Mutations in an antibody Fv modelled against a DUF1330 domain-containing protein

The target was the DUF1330 domain-containing protein from Haliea sp. SAOS-164.

Target sequence: MRWPPGRDWWFNNMREKCQFLTAVQSNVPYVTERYPEARMTAYVIVDNDVIDPEPYREYLRLITPTVERYGGRYLVRAGRIHLHDTDWAPGRMVVIAFDDAAAARRWVEAEDVAPIHAMRRRHAHSRLVVIEGVDVAGDEPGVEGAA

Starting Fv, numbered sequentially along each chain: VH: QVQLQQSDAELVKPGASVKISCKASGYTFTANYLHWVKQKPEQGLEWIGYISPLLGTTKYNEKFKGKATLTADKSSSTAYMQLNSLTSEDSAVYFCKMNSYGYWGQGTTLTVSS VL: DIVMTQSQKFMSTSLGNRVSVTCKASQNVKKYVAWFQQKPGQSPKTLIYSASRRQSGVPDRFTGSGSGTDFTLTINNVQSEDLAEYFCQQLYSSPYTFGGGTKLEIK

Predicted starting complex, target first:
């Protein structure tokens, strides 16, 4: 069992990339609060409640190759949902991993993909977020969320 | 504001062809399919087909294959339906519609009269 | 082709009442049904899509329900401006067929 030897990897990796600590001094919209240069895996999470299935299938055909082209990897693609907590009733769930948030944002914001993203928004009620994962080195995420 | 502006009413002779336009504004033309619907008094509404302006792909109700041809011009945000070999059965109001659920054009009345 | 049946061609009601317009599909169309209102001399207007979602700008007295084969448009607190014909349409599989319509009269 090799998960992880504690927080030492996390802190040492982050500190050795000290230029990333300028994130405390920067206004970049996506910033790890702890370390510069941390290349945390980022995820694009999409919840699609399909409105019209035939055009949505065309969207799927068009968007699929763009994910690989921009370095994304599907982790969940319309996987079976085993549990709904509370009144959230997600539709077709997608999780795509990227090497970091910048890579994820390049895909989401790419001009050549923009018409295809627009198809998604018209043929599904779509909610998309780009979110940073944790480094598995044992850091605890903050509890200050949406407030 | 979404708007679908259709071309004016047409009066044509049997055997002719007509091309009805639907100019879109207020939304991303290429992201949205345009549907065409026929309405005759006493016969209700019939779905003719759709076009994807991004892909140029079309799908037709089998009843209208060979009768209707759907095209789109991305540069002008305009969709077209051409109706061929017109007969009195083609006299109707024709609507364009944004997607399966969206906004409708004002309609174009076609009268085929000998 | 999927047949959409609106069994009542005419309905009559009074202001303030609740009415329900029904639509039955000949096979399972899941939630992919829309409802349209067409007032005399006008083009249709989308009220409901995905069986129960209201289009932007549609009063909340219009509600849609159902899935599978049986669908209902409910108009609460009927107003005089609700004088119209109401159509369902399935959007699950082409050809995207319409119901025959239900004309609502207000006494």
């Amino acid at each position: 069992m090799r998960w992880p030897p504690g927080r030492d990897w996390w802190f040492n990796n982050m500190r050795e990339k000290c230029q990333f600590l300028t994130a405390v001094q920067s206004n970049v919209p996506y910033v790890t609060e702890r370390y510069p240069e941390a290349r945390m895996t980022a995820y694009v999470i999409v919840d699609n409640d399909v409105i019209d299935p035939e055009p949505y299938r065309e969207y799927l055909r068009l968007i699929t190759p763009t994910v690989e082209r921009y370095g994304g990897r599907y982790l969940v693609r319309a996987g079976r949902i085993h549990l709904h907590d509370t009144d959230w009733a997600p539709g077709r769930m997608v999780v795509i991993a990227f090497d970091d948030a910048a890579a994820a944002r390049r895909w989401v914001e790419a001009e050549d993909v923009a018409p295809i993203h627009a198809m998604r928004r018209r043929h599904a009620h779509s909610r998309l977020v780009v979110i940073e994962g944790v480094d598995v080195a044992g850091d605890e995420p903050g509890v200050e969320g949406a407030a | 504001q979404v708007q679908l502006q259709q071309s004016d009413a047409e009066l044509v002779k049997p055997g002719a062809s007509v091309k009805i336009s639907c100019k879109a504004s207020g939304y991303t033309f290429t992201a949205n399919y345009l549907h065409w619907v026929k309405q005759k008094p006493e016969q209700g509404l019939e779905w003719i087909g759709y076009i994807s302006p991004l892909l140029g792909t079309t799908k037709y109700n089998e009843k209208f294959k060979g009768k209707a041809t759907l095209t789109a011009d991305k540069s002008s945000s305009t969709a077209y339906m051409q109706l061929n070999s017109l007969t009195s059965e083609d006299s109707a109001v024709y609507f364009c519609k944004m997607n399966s659920y969206g906004y409708w054009g004002q309609g174009t009345t076609l009268t085929v009269s000998s | 082709d999927i047949v959409m049946t609106q069994s009542q061609k005419f309905m009559s009601t009074s202001l303030g009442n609740r009415v329900s317009v029904t639509c039955k599909a000949s096979q399972n169309v899941k939630k992919y049904v829309a409802w349209f209102q067409q007032k005399p001399g006008q083009s249709p207007k989308t009220l409901i899509y995905s069986a129960s979602r209201r289009q932007s700008g549609v009063p909340d007295r219009f509600t849609g329900s159902g899935s599978g084969t049986d669908f209902t448009l409910t108009i609460n607190n009927v107003q005089s401006e609700d004088l119209a014909e109401y159509f369902c349409q399935q959007l699950y599989s082409s050809p995207y067929t319409f119901g025959g319509g239900t004309k609502l009269e207000i006494k």

All structures and binding outcomes described here came from computational prediction, not from measurement.

The first mutant was VH T28->D + VL K30->N + VL Y92->L. VH T28 and VL K30 had no consistent contact with the target, and VL Y92 only grazed target P53 and E54. The mutant outperformed the starting design in silico and became the reference. VH D28 brushed target A118, VL N30 stayed clear, and VL L92 kept the tyrosine's light contacts. These small differences did not explain the gain.

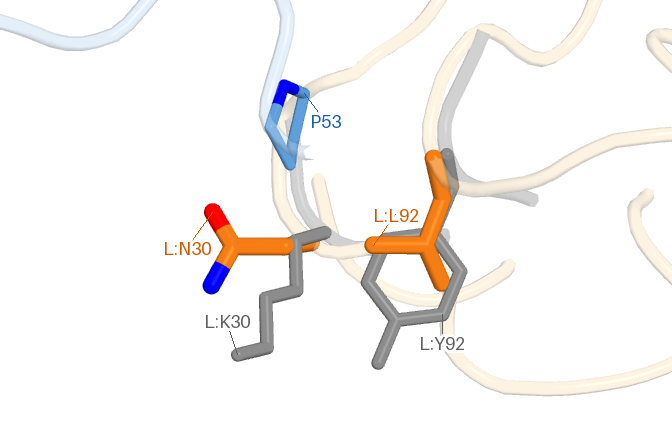
VL Y92->L and VL K30->N are shown with target P53, with old side chains in gray, new ones in orange and target residues in blue. Dashes in these pictures mark polar contacts in a single prediction; the text goes by what most predictions agree on, which may be fewer bonds.

Next came VH K59->Y + VL L92->F + VL S93->Y. VH K59 had formed a salt bridge with target E54, which both VL residues lightly touched. The modelled interaction became much weaker, and the Fv could not be placed reliably. Three aromatic side chains may have crowded the surroundings of E54, although no single culprit could be identified.

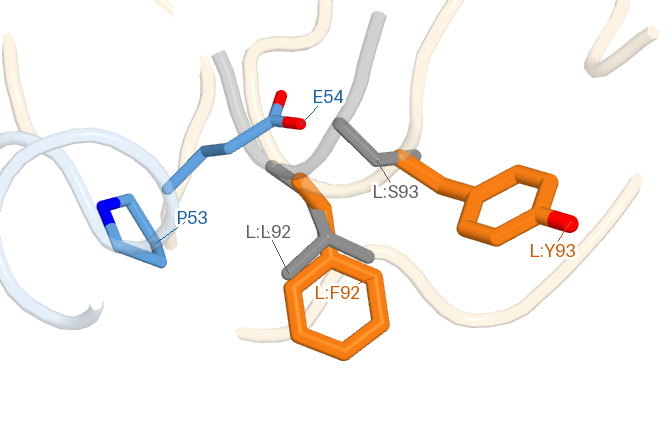
VL L92->F and VL S93->Y are shown with target P53 and E54.

VH N99->S altered a CDR-H3 residue in marginal contact with target D52, R122 and H123. The modelled interaction grew stronger, and this mutant became the reference. Serine kept those contacts and also grazed target P55. The backbones of VH S100 and Y101 gained hydrogen bonds to target D52 and R122, respectively, while VH Y101 stopped resting against D52. The smaller side chain probably let the loop settle into a better position for backbone bonding.

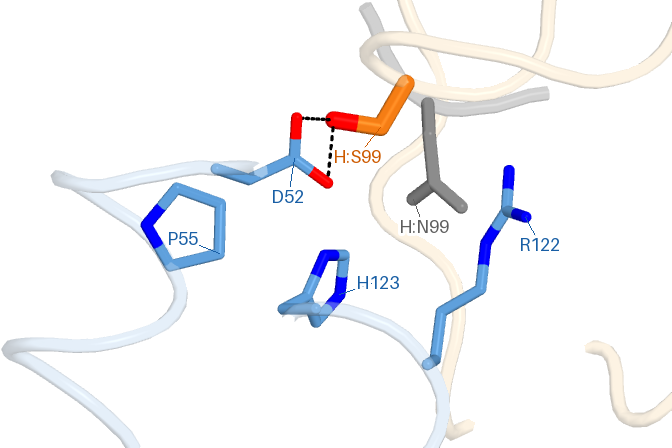
VH N99->S is shown with target D52, P55, R122 and H123.

In VH Y33->F + VH L55->A + VL L91->Y, the original residues had lain against target P55 and H123, against target E58 and L62, and just within reach of target P53, respectively. The mutant performed about as well as the reference in silico and was not retained. VH F33 met target E54, P55 and E58, VH A55 kept only L62, and VL Y91 pressed against D52 and P53. VH T57 gained a hydrogen bond to target E58, but the VH K59 salt bridge disappeared and VH Y101 loosened its hold on target R122. Gains and losses apparently cancelled.

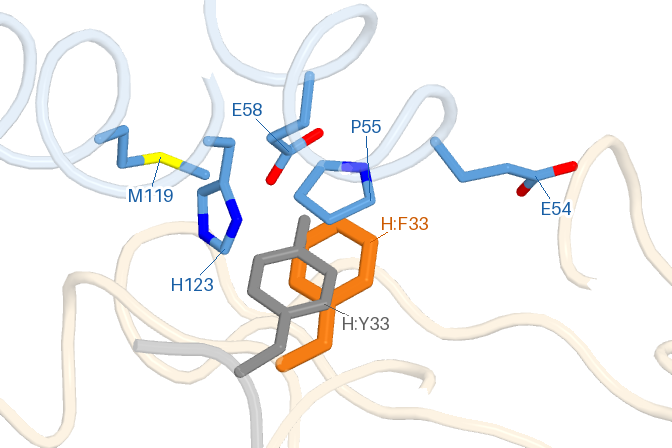
VH Y33->F is shown with target E54, P55, E58, M119 and H123.

VH A31->E + VL K31->R + VL S94->K changed three interface residues. VH A31 had sat against target A118 with its backbone bonded to H123, VL K31 had paired with target D49 and the V50 backbone, and VL S94 had hydrogen-bonded to target E54. This combination underperformed severely in silico, yielding no dependable binding arrangement. Every replacement was larger than the original, so crowding was a plausible cause.

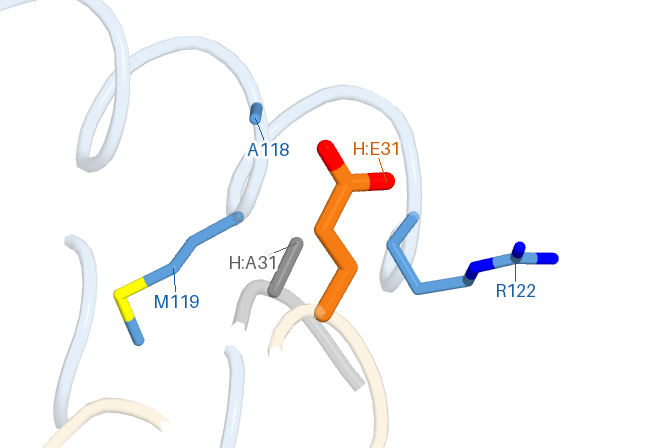
VH A31->E is shown with target A118, M119 and R122.

VH Y33->E + VL S93->L replaced the ring lying against target P55 and H123 and a serine at the fringe of target E54. The modelled interaction weakened. VH E33 hydrogen-bonded to H123 but gave up the packing, while VL L93 remained peripheral. Hydrogen bonds from VH A31, Y50 and S100 were also lost. Since phenylalanine at VH 33 had been tolerated in another combination, the proline surface may have suited a ring better than a carboxylate.

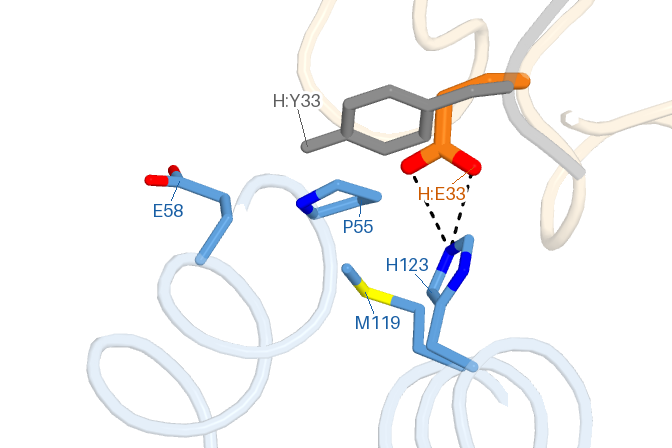
VH Y33->E is shown with target P55, E58, M119 and H123.

The next mutant was VH N32->Q + VH Y33->L + VH Y101->M. VH N32 and Y101 had both hydrogen-bonded to target R122, with Y101 also covering I51, and VH Y33 had contacted target P55 and H123. In silico it underperformed the reference by a wide margin, and its position on the target was uncertain. Removing both rings while lengthening VH 32 may have disturbed too much around R122 and H123 at once.

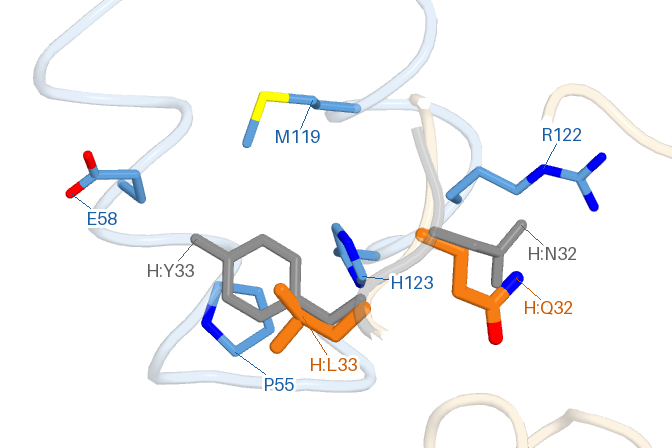
VH Y33->L and VH N32->Q are shown with target P55, E58, M119, R122 and H123.

VH L54->E exchanged a CDR-H2 leucine nestled against target P115 and M119. This single mutation made the modelled interaction far weaker. The glutamate still reached P115 but lost M119, and hydrogen bonds from VH Y50 to target E54 and from the VH Y101 backbone to target R122 vanished. A charged group was probably a poor match for this nonpolar patch, which offered nothing to compensate for displacing its water.

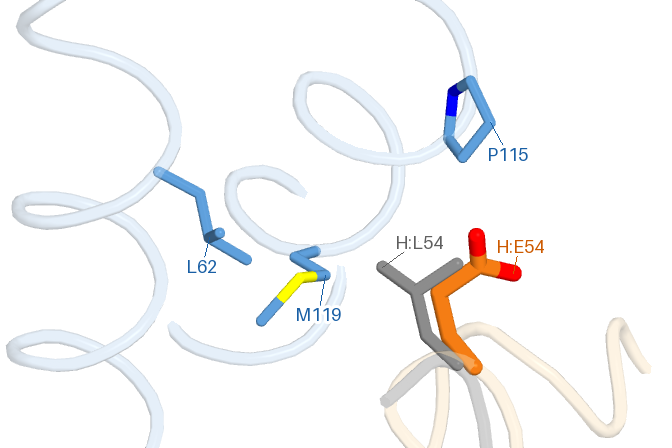
VH L54->E is shown with target L62, P115 and M119.

The same leucine was changed in VH L54->Q + VL Y49->W + VL L91->V. Framework residue VL Y49 had contacted target I51 and hydrogen-bonded to H125, and VL L91 had skimmed target P53. The mutant underperformed in silico. VH Q54 kept only M119, VL W49 kept only I51, and VL V91 remained marginal. VH A31 shifted from target A118 and H123 toward R122, and VH N32 lost its hydrogen bond to R122. The result fitted a nonpolar preference at VH 54, though the other mutations may have contributed.

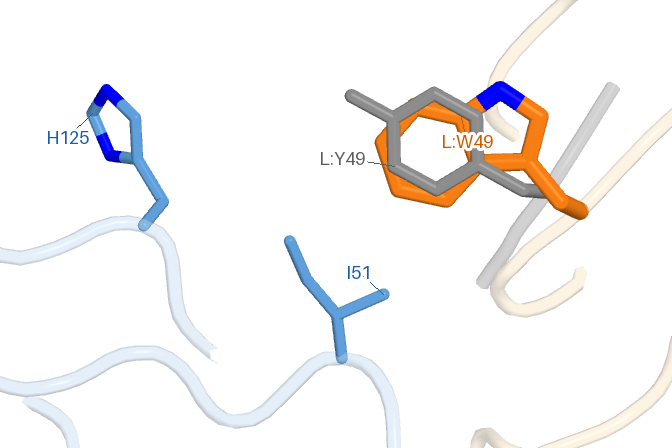
VL Y49->W is shown with target I51 and H125.

VL L91->Y was then tested alone, enlarging the leucine that skimmed target P53. The modelled interaction was weaker than in the reference. Tyrosine made fuller contact with P53, and VL Y32 and R53 gained hydrogen bonds to the target, but VH N32 and Y101 lost hydrogen bonds to target R122. The added bulk may have shifted the Fv, improving the VL side at the expense of more valuable VH contacts.

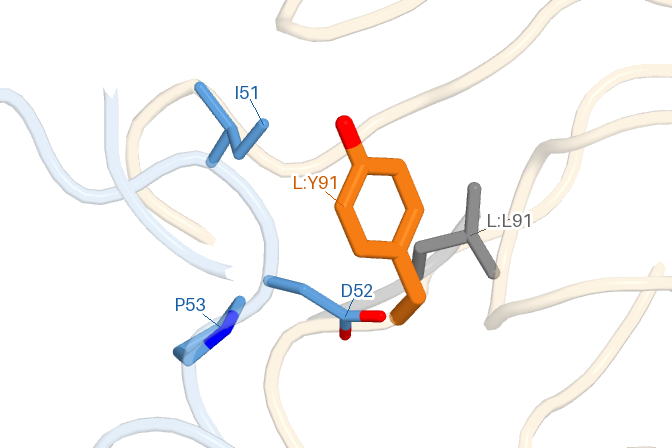
VL L91->Y is shown with target I51, D52 and P53.

VH Y101->R replaced the CDR-H3 tyrosine that lay against target I51 and R122 and bonded to both the side chain and backbone of R122. The modelled interaction was essentially unchanged, and the reference was kept. Arginine lost I51 and brought a positive charge close to R122, but it hydrogen-bonded to the backbone of target R121 and R122 and preserved the bond from its own backbone. Those bonds may have offset the repulsion and lost packing.

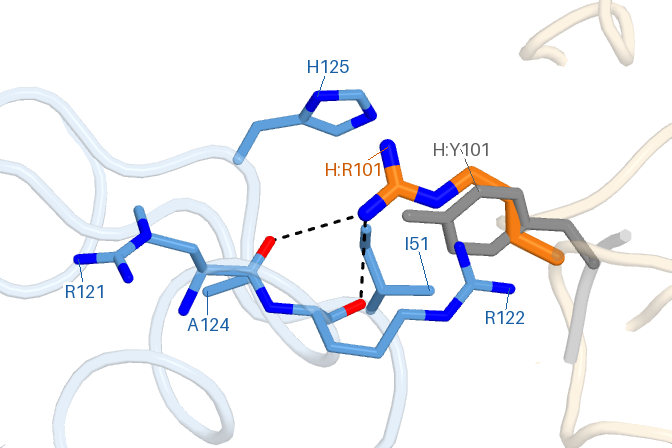
VH Y101->R is shown with target I51, R121, R122, A124 and H125.

In VH Y50->R + VH M98->Y + VH S99->A, Y50 had hydrogen-bonded to target E54, M98 had grazed target R122, and S99 had lightly touched target D52, P55, R122 and H123. The mutant underperformed markedly in silico. VH R50 formed a salt bridge with E54, but neither CDR-H3 replacement maintained contact. VH A31 moved off target A118, and VH N32 switched its hydrogen bond from R122 to H123. The new ion pair apparently could not compensate for this rearrangement.

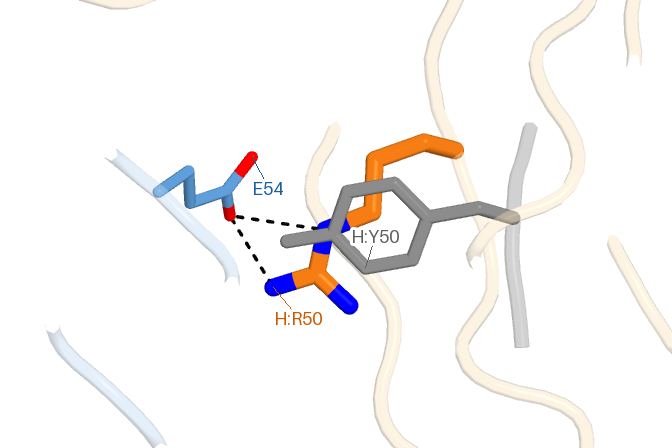
VH Y50->R is shown with target E54.

VL S93->K placed a positive charge where serine had just reached target E54. The modelled interaction stayed about level, and the mutation was dropped. Lysine likewise only brushed E54 and formed no salt bridge, suggesting that proximity to an opposite charge was not enough at this peripheral position.

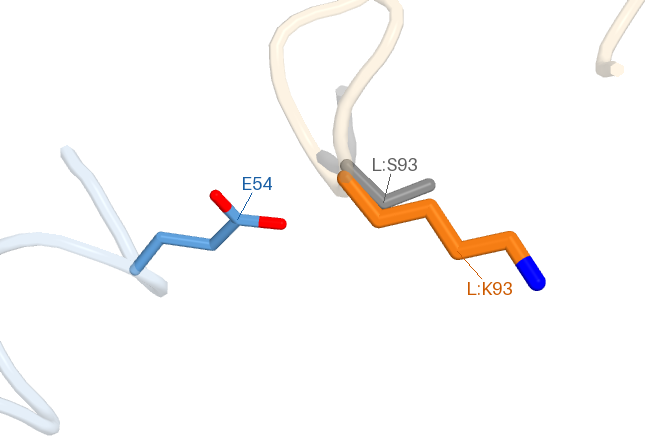
VL S93->K is shown with target E54.

VH N32->D + VL L92->D introduced two carboxylates. VH N32 had hydrogen-bonded to and rested against target R122, while VL L92 had made glancing contact with target P53, E54 and R57. The mutant outperformed the reference in silico and replaced it. VH D32 formed a salt bridge with R122 and also contacted H123, despite lying near acidic target D52. VL D92 grazed only P53, and VL S94 lost its hydrogen bonds to E54. Aspartate, being nearly the same shape as asparagine, probably added charge pairing without crowding, although neither mutation was tested alone.

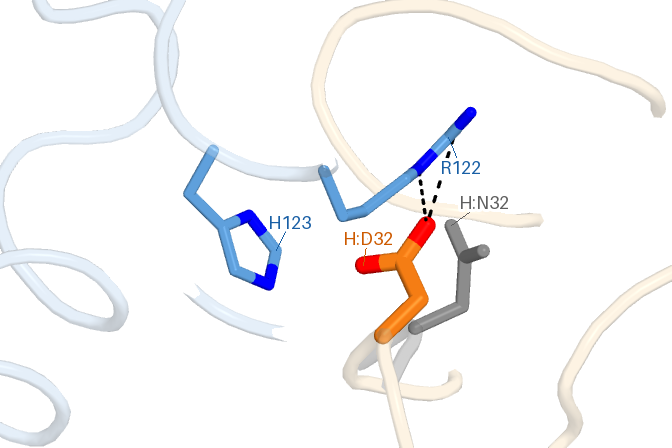
VH N32->D is shown with target R122 and H123.

VL Y49->H + VL Y96->H replaced one tyrosine engaging target I51 and H125 and another hydrogen-bonded to target E54. In silico, the mutant roughly matched the reference and was not adopted. VL H49 retained only I51, while VL H96 preserved the bond to E54. VH Y50 and K59 lost their polar contacts with E54, but VL S94 regained one, suggesting that this glutamate could accept different sets of partners.

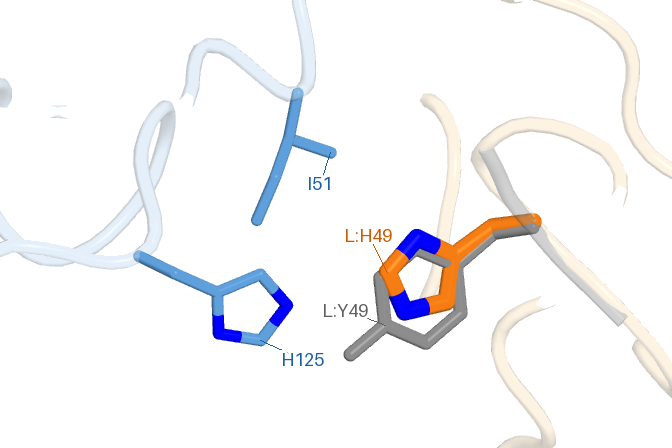
VL Y49->H is shown with target I51 and H125.

The best design overall carried VH T28->D + VH N32->D + VH N99->S + VL K30->N + VL Y92->D. It far outperformed the starting Fv in silico, and its interface was predicted with confidence.

Final sequence: VH: QVQLQQSDAELVKPGASVKISCKASGYDFTADYLHWVKQKPEQGLEWIGYISPLLGTTKYNEKFKGKATLTADKSSSTAYMQLNSLTSEDSAVYFCKMSSYGYWGQGTTLTVSS VL: DIVMTQSQKFMSTSLGNRVSVTCKASQNVNKYVAWFQQKPGQSPKTLIYSASRRQSGVPDRFTGSGSGTDFTLTINNVQSEDLAEYFCQQLDSSPYTFGGGTKLEIK

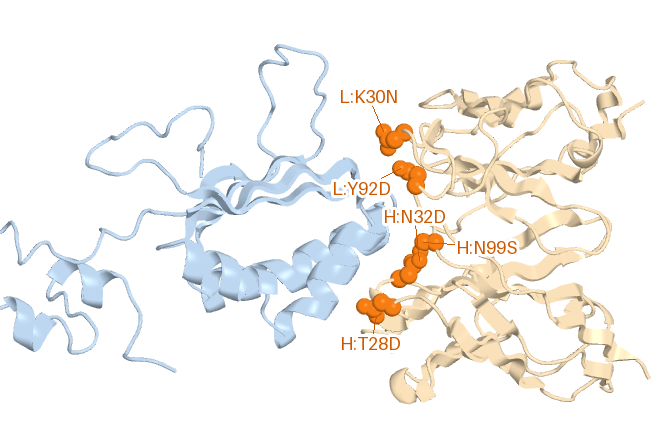
The whole final complex is shown with the target in pale blue, the Fv in pale orange and side chains that differ from the start as orange spheres.

Overall, the predictions favored a binder that held target R122 closely, with a short acidic side chain at VH 32, hydrogen bonding from tyrosine or arginine at VH 101, and a small serine at VH 99 beside the VH S100 bonds to target D52. They also favored leucine at VH 54 against target P115 and M119, and probably an aromatic ring at VH 33 against target P55. Target E54 drew hydrogen-bond donors and positive charge from VH Y50, VH K59 and VL Y96, with some latitude among them. Basic VL K31 and R53 paired with target D49, and VL Y32 and Y49 covered target I51, though none of these was varied alone.

The predictions disfavored a charged or, less certainly, polar residue at VH 54, tyrosine alone at VL 91, and several simultaneous enlargements at the interface. New contacts elsewhere brought no predicted gain when they came at the cost of hydrogen bonds to target R122.